# A nanobody against dynein light chain roadblock-type 1

The surface this nanobody covers on dynein light chain roadblock-type 1 is made of the N-terminal helix, a neighbouring face of β-strands and the loops at their edges. Nothing here has been measured: both the structures and the effects on binding are computed.

Target sequence: MAEVEETLKRLQSQKGVQGIIVVNTEGIPIKSTMDNPTTTQYASLMHSFILKARSTVRDIDPQNDLTFLRIRSKKNEIMVAPDKDYFLIVIQNPTE

Starting nanobody: EVQLVESGGGLVQAGGSLRLSCVASGITVSDSVLAWYRQPPGNERDWVATILGRIILYADSVKGRFTVSRDNAKNTLYLQMNSLEPEDTATYYCWDFWRDIWGQGTLVTVSS

The two are predicted to dock like this:
């Protein structure tokens, strides 16, 4: 428990990290380092996108599964580490 | 069932090197948020390093000396420890963020 919270603080402190959001499988944010409007926007939009990405990977090869998703745009990079029950979303500068 | 098993600890002289391994089962190392911690004798457990995707974070005390890596084919997380000092003596643990699960630990003793 304490180690989980310390991990989020360490990741948020990394140079270039704009924010971190933990979302459950229904798209509800359960932890966030960002303000409420930003958290709600990312959680809603990313949940839909992640589910489609997961289904696409499985449709191409039913023996496969999505393990990591990265979306790089002009202004940021959105990195998603999916788990069975949660998604960890990291928003960072695109220079990575 | 998720299981983490550390190995590679031992006795080494100051200035030496060791590589620790953490073999995972029940999870995939490449898509996990994993960390190394250490517990010096008689002291609290200290954070060493965390890996998530391409992001790797190190405690200030080990920056430049320790390197985290992974081998996806072997589902193994590594901690390469160089320029070891007596203060690095501890039991080293692998930790999984999502499940809050620890390995059994592997003892590293650095003699002067």

Residues are numbered sequentially along each chain, without an antibody numbering scheme. Each round makes one edit to the nanobody and compares it with the reference, the best design so far.

## The helix and the edges of the site

In the binder's CDR3, Trp95 lies against Glu3 and Val4 of the target's helix. Can tyrosine do the same job, as W95Y? The edit is predicted to weaken binding, and the starting design remains the reference. The variant cannot be placed reliably on the target, so we can only infer that the broader indole ring covers this end of the helix better.

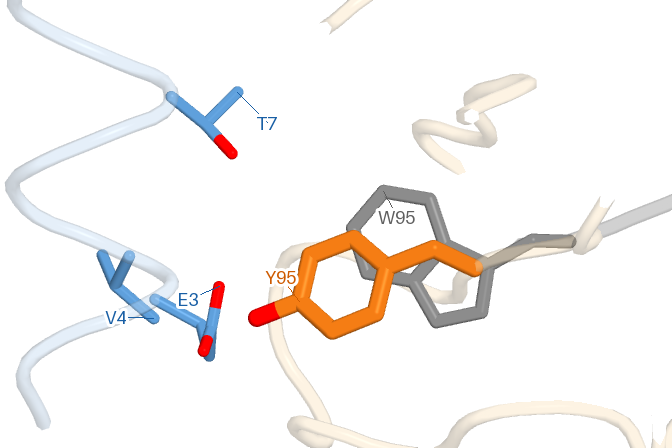
W95Y near target Glu3, Val4 and Thr7, with the old side chain gray, the new one orange and the target's residues blue. Only one of the repeated predictions is pictured each time, with dashes for its possible hydrogen bonds; a bond that most other predictions lack is treated as absent in the text.

Arg54 of CDR2 touches target Glu96 but brings its positive charge close to target Arg70 and Arg72. What happens when R54I removes that charge? Predicted affinity is about the same, and the edit is not kept. Isoleucine rests on target Phe68; any relief from repulsion may be offset by the lost Glu96 contact.

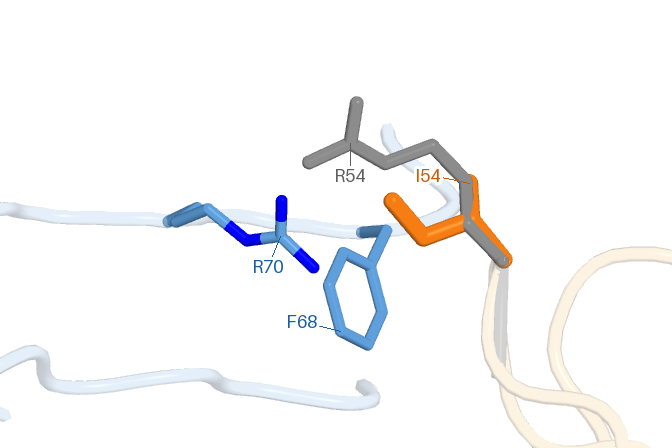
R54I with target Phe68 and Arg70, the old binder superimposed on the new pose.

Asp31 of CDR1 sits against target Thr67. What does trimming it to a methyl group, D31A, do? It is predicted to strengthen binding, and this design becomes the reference. Alanine still touches Thr67, so the contacts alone do not explain the gain. Perhaps it avoids the cost of partly burying a carboxylate.

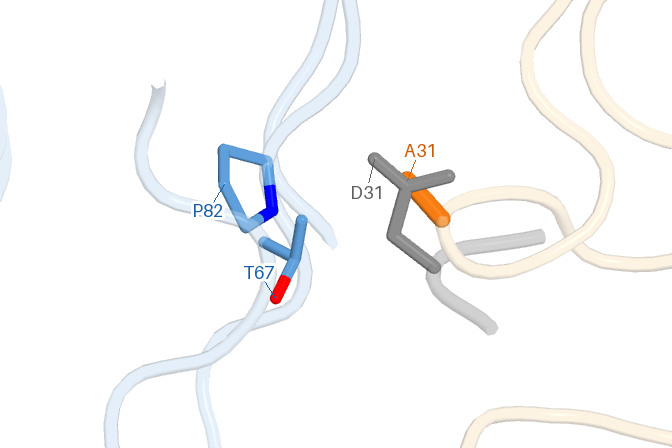
D31A beside target Thr67 and Pro82.

Gly26, also in CDR1, has no lasting contact with the target. Does giving it a side chain through G26N matter? Predicted affinity hardly moves, and glycine stays. Asparagine makes no consistent contact either, as fits a position outside the interface.

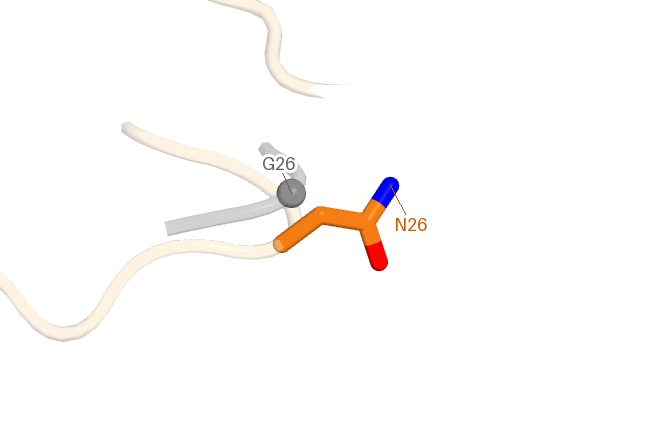
G26N, with no target residue near enough to be drawn.

Leu57 of CDR2 lies along Arg10, Leu11 and Gln14, where the target's helix ends. Would the similarly sized but polar residue in L57N suit this spot? Predicted affinity is lower, so we keep leucine. No dependable binding pose emerges. An amide is probably a poor partner for Leu11 and the hydrocarbon stems of the other two side chains.

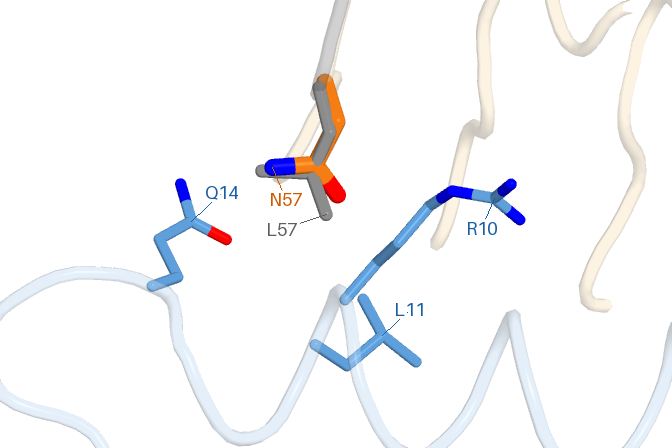
L57N with target Arg10, Leu11 and Gln14.

## The strand face and the helix beside it

Trp98 of CDR3 reaches target Val22, Asp83, Tyr86, Phe87 and Leu88. How does a smaller aromatic ring, W98F, fare here? Predicted affinity is much higher, and the variant takes over as the reference.

Phenylalanine touches the same residues, while the surroundings shift. Binder Ala31 gains target Pro82, binder Ser32 hydrogen-bonds to target Asp83, and binder Phe97 reaches target Val22. CDR2 gives up contacts with target Met79, Arg70 and Leu11. The smaller ring may let CDR1 settle closer while still filling the hydrophobic site.

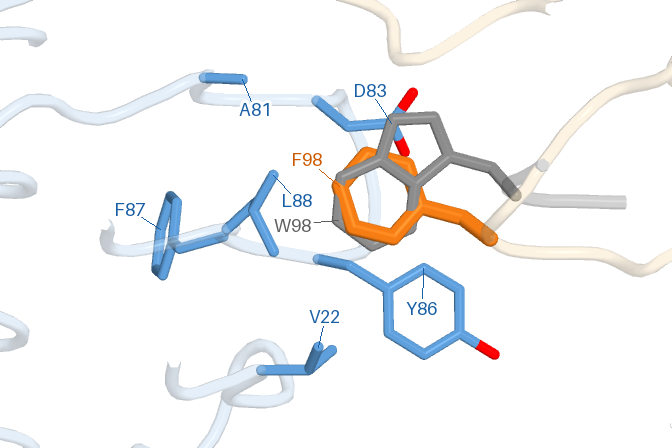
W98F among target Val22, Ala81, Asp83, Tyr86, Phe87 and Leu88.

Leu52 of CDR2 now touches target Leu11 and Leu88. What if L52K puts a long, charged side chain between them? The edit is predicted to weaken binding sharply and is dropped. The modelled pose is too uncertain to read, but burying a charge among leucines is a likely cause.

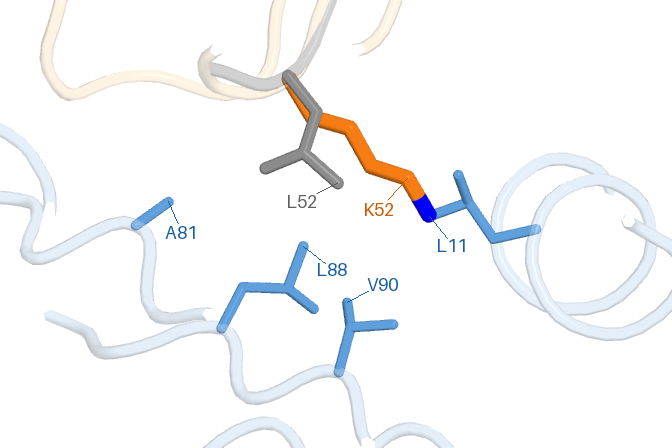
L52K with target Leu11, Ala81, Leu88 and Val90, the variant superimposed on the earlier design's pose.

Phe97 of CDR3 nestles against target Val4, Thr7, Leu8 and Val22. What comes of enlarging it, with F97W? Predicted affinity falls a long way, and the reference stands. Tryptophan keeps those partners, adds target Lys31 and hydrogen-bonds to the backbone of Val4. Elsewhere, binder Arg54 gains a salt bridge to target Glu77, but the Ala31 contact with Pro82 and the Ser32 bond to Asp83 disappear. The extra bulk seems to shift the nanobody, so new contacts need not mean a better fit.

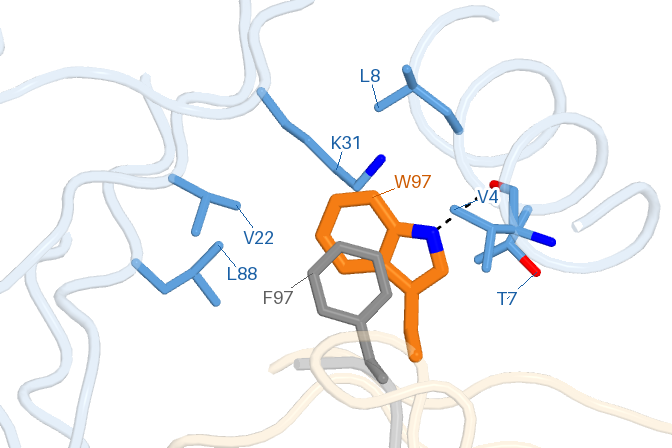
F97W with target Val4, Thr7, Leu8, Val22, Lys31 and Leu88.

In this reference, binder Leu57 touches target Arg10 and Gln14. How does the rigid ring of L57P compare? Much lower predicted affinity rules it out. Proline touches Leu11 and Gln14 but leaves Arg10, and CDR1 again loses those links to Pro82 and Asp83. Like asparagine, it lacks leucine's extended nonpolar side chain, and it may also distort the backbone.

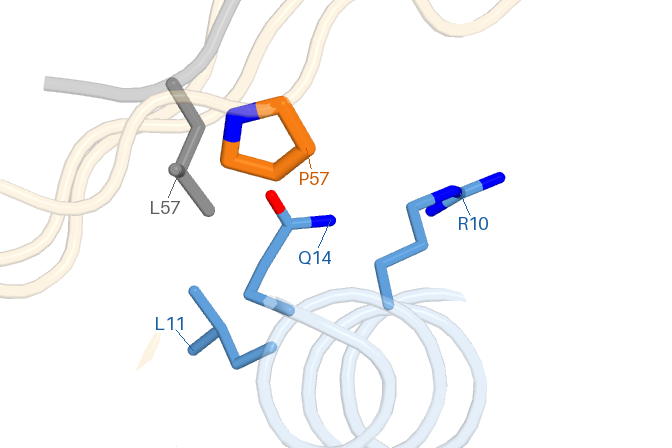
L57P beside target Arg10, Leu11 and Gln14.

Binder Phe98 contacts target Val22, Asp83 and the stretch from Tyr86 to Leu88. What does another step down in size, F98L, bring? It is predicted to weaken binding greatly, so phenylalanine stays. Leucine no longer reaches Phe87 or Leu88, and the same CDR1 links are lost. It probably underfills the site.

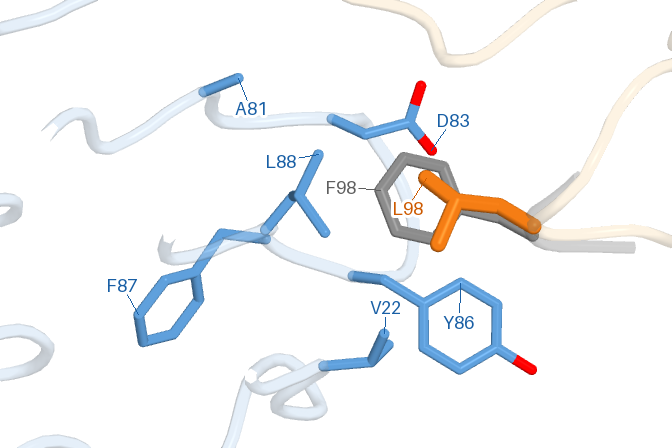
F98L among target Val22, Ala81, Asp83, Tyr86, Phe87 and Leu88.

## CDR2 and the loop around Asp83

Thr50, at the base of CDR2, only grazes target Thr7. Is there room for proline, T50P? Predicted affinity is far lower, and the edit is set aside. The complex has no trustworthy pose. So light a contact hardly explains this; more likely proline, lacking a backbone NH, disturbs the strand supporting the loop.

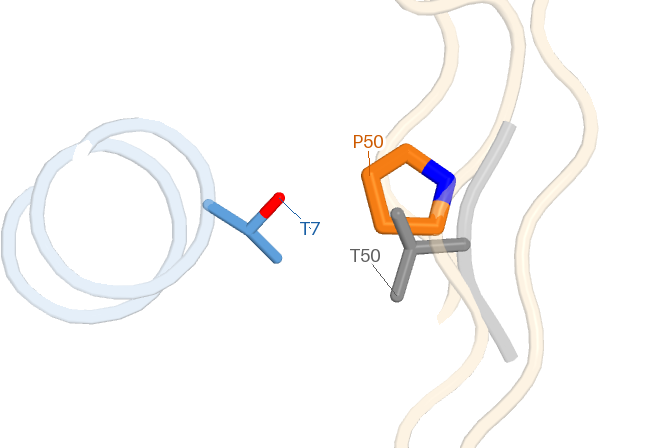
T50P near target Thr7.

Ser32 of CDR1 hydrogen-bonds to target Asp83. S32T keeps the hydroxyl and adds a methyl group, so what follows? Binding is predicted to weaken severely, leaving the reference unchanged. Threonine merely brushes Asp83, while binder Ala31 loses target Pro82 and binder Phe98 loses target Val22. The branch may keep the hydroxyl from lining up.

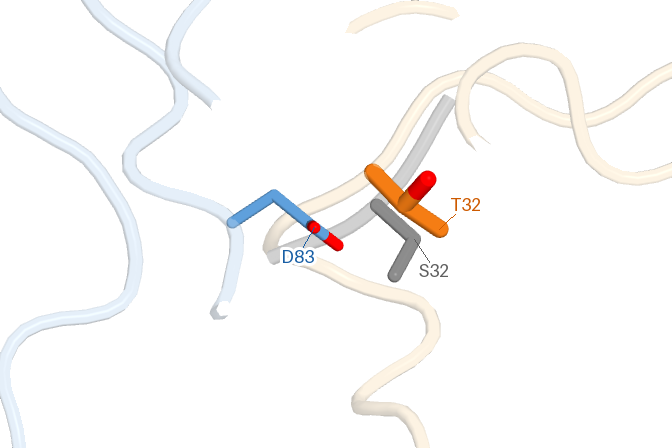
S32T next to target Asp83.

Ile27 of CDR1 makes only glancing contact with target Asp83. What does a small polar residue, I27S, do there? Predicted affinity is lower, and isoleucine is retained. Serine is just as marginal a contact, but binder Ala31 loses target Pro82 and binder Phe98 loses target Phe87. Isoleucine may help by holding CDR1 in shape.

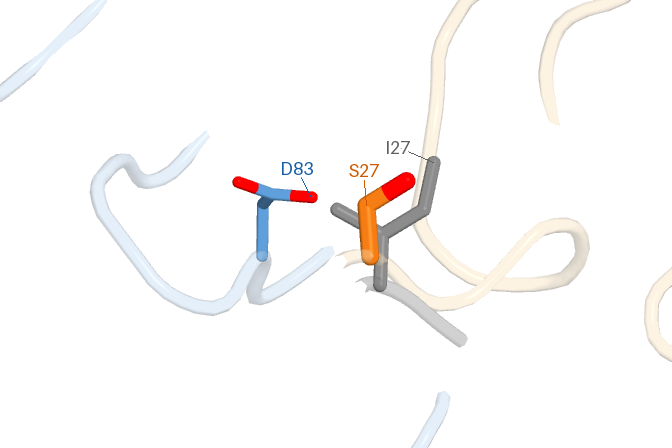
I27S near target Asp83.

Binder Leu52 still sits against target Leu11 and Leu88. What if L52A shortens it? This is predicted to strengthen binding, giving us a new reference. Alanine keeps only Leu11, and binder Trp95 loses target Thr7. However, binder Ile55 and Leu57 now reach Leu11, and binder Arg54 meets target Phe68. A small, uncharged residue apparently lets CDR2 draw closer, which lysine would not allow.

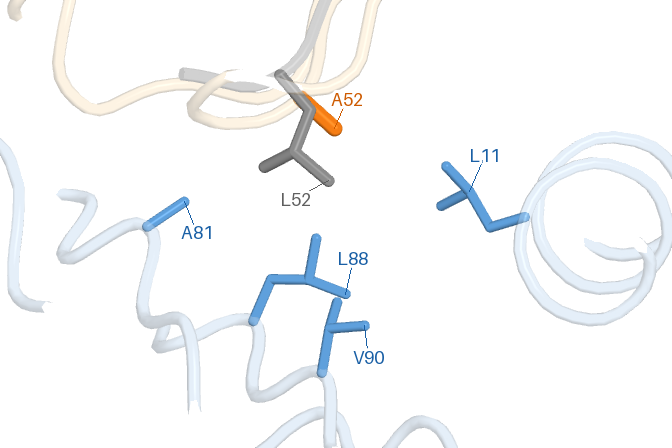
L52A with target Leu11, Ala81, Leu88 and Val90.

Binder Ala31 touches target Thr67 and Pro82, and its backbone hydrogen-bonds to that of target Asp83. How does an aromatic ring, A31Y, fare in its place? Predicted affinity drops steeply, so alanine remains. Tyrosine keeps only Thr67, and binder Ser30, Val33 and Phe98 also lose contacts. Together with the aspartate result, this suggests a tight space best suited to a small, neutral residue.

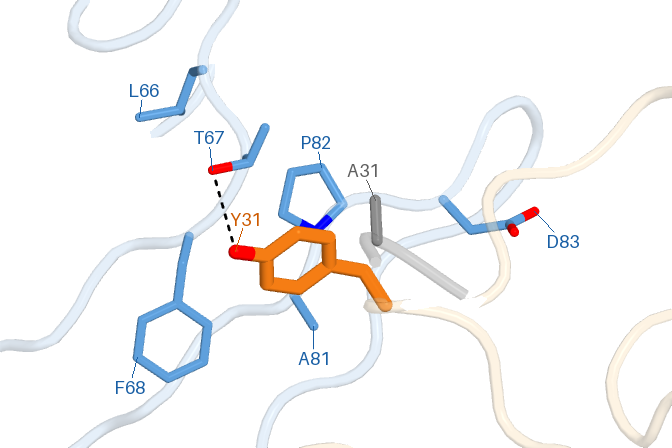
A31Y among target Leu66, Thr67, Phe68, Ala81, Pro82 and Asp83.

Binder Phe98 still spans target Val22, Asp83, Tyr86, Phe87 and Leu88. What about a β-branched side chain, F98I? The edit is predicted to weaken binding heavily and is not adopted. Isoleucine reaches only Val22 and Tyr86. Binder Thr28 gains hydrogen bonds to Asp83, but binder Ala31 slips off target Thr67 and Pro82. With tryptophan and leucine also trailing, the site seems to favor a single flat ring.

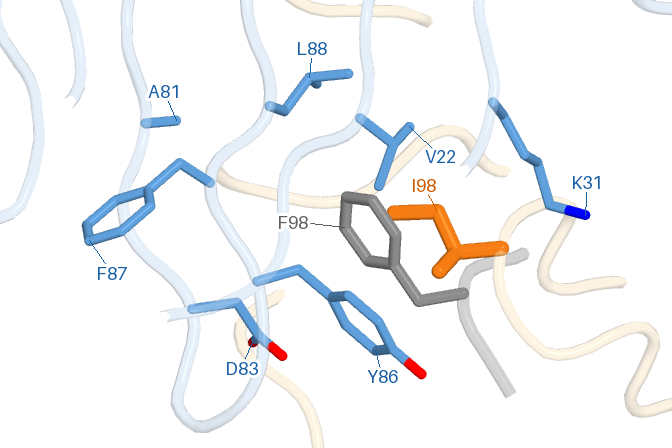
F98I with target Val22, Lys31, Ala81, Asp83, Tyr86, Phe87 and Leu88.

## The whole interface

The best design carries D31A, W98F and L52A. Its predicted affinity is far higher than that of the start, and its interface is modelled with confidence.

Final nanobody: EVQLVESGGGLVQAGGSLRLSCVASGITVSASVLAWYRQPPGNERDWVATIAGRIILYADSVKGRFTVSRDNAKNTLYLQMNSLEPEDTATYYCWDFFRDIWGQGTLVTVSS

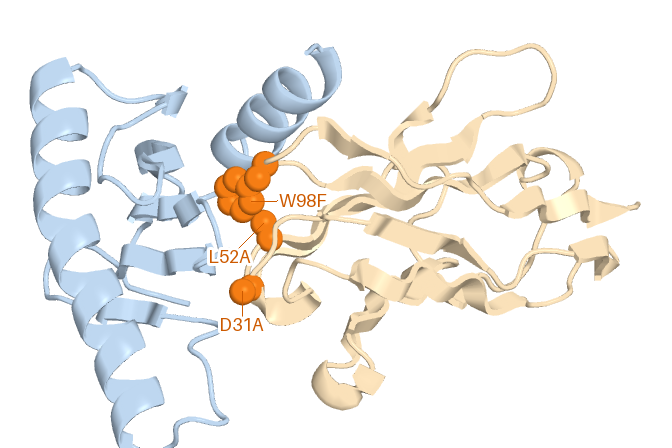
The final complex, with the target pale blue, the binder pale orange and the side chains that differ from the start as orange spheres.

What does this target want from a binder? The predictions favor an aromatic core in CDR3: Trp95 on target Glu3 and Val4, Phe97 between the helix and target Val22, and Phe98 against target Tyr86 to Leu88. Beside it, they favor small residues in CDR1, with Ala31 close to target Pro82 and Ser32 bonded to target Asp83. Binder Arg99 adds salt bridges to target Asp83 and Asp85, though it is never varied. In CDR2, alanine at 52 and leucine at 57 suit the patch around target Leu11.

The predictions argue against extra bulk at binder positions 31, 32 and 97, aliphatic replacements at 98, lysine at 52, asparagine at 57, serine at 27 and proline at 50 or 57. Positions 26 and 54 tolerate the one edit each receives. Overall, they favor side chains sized so that all three loops can sit against the target together.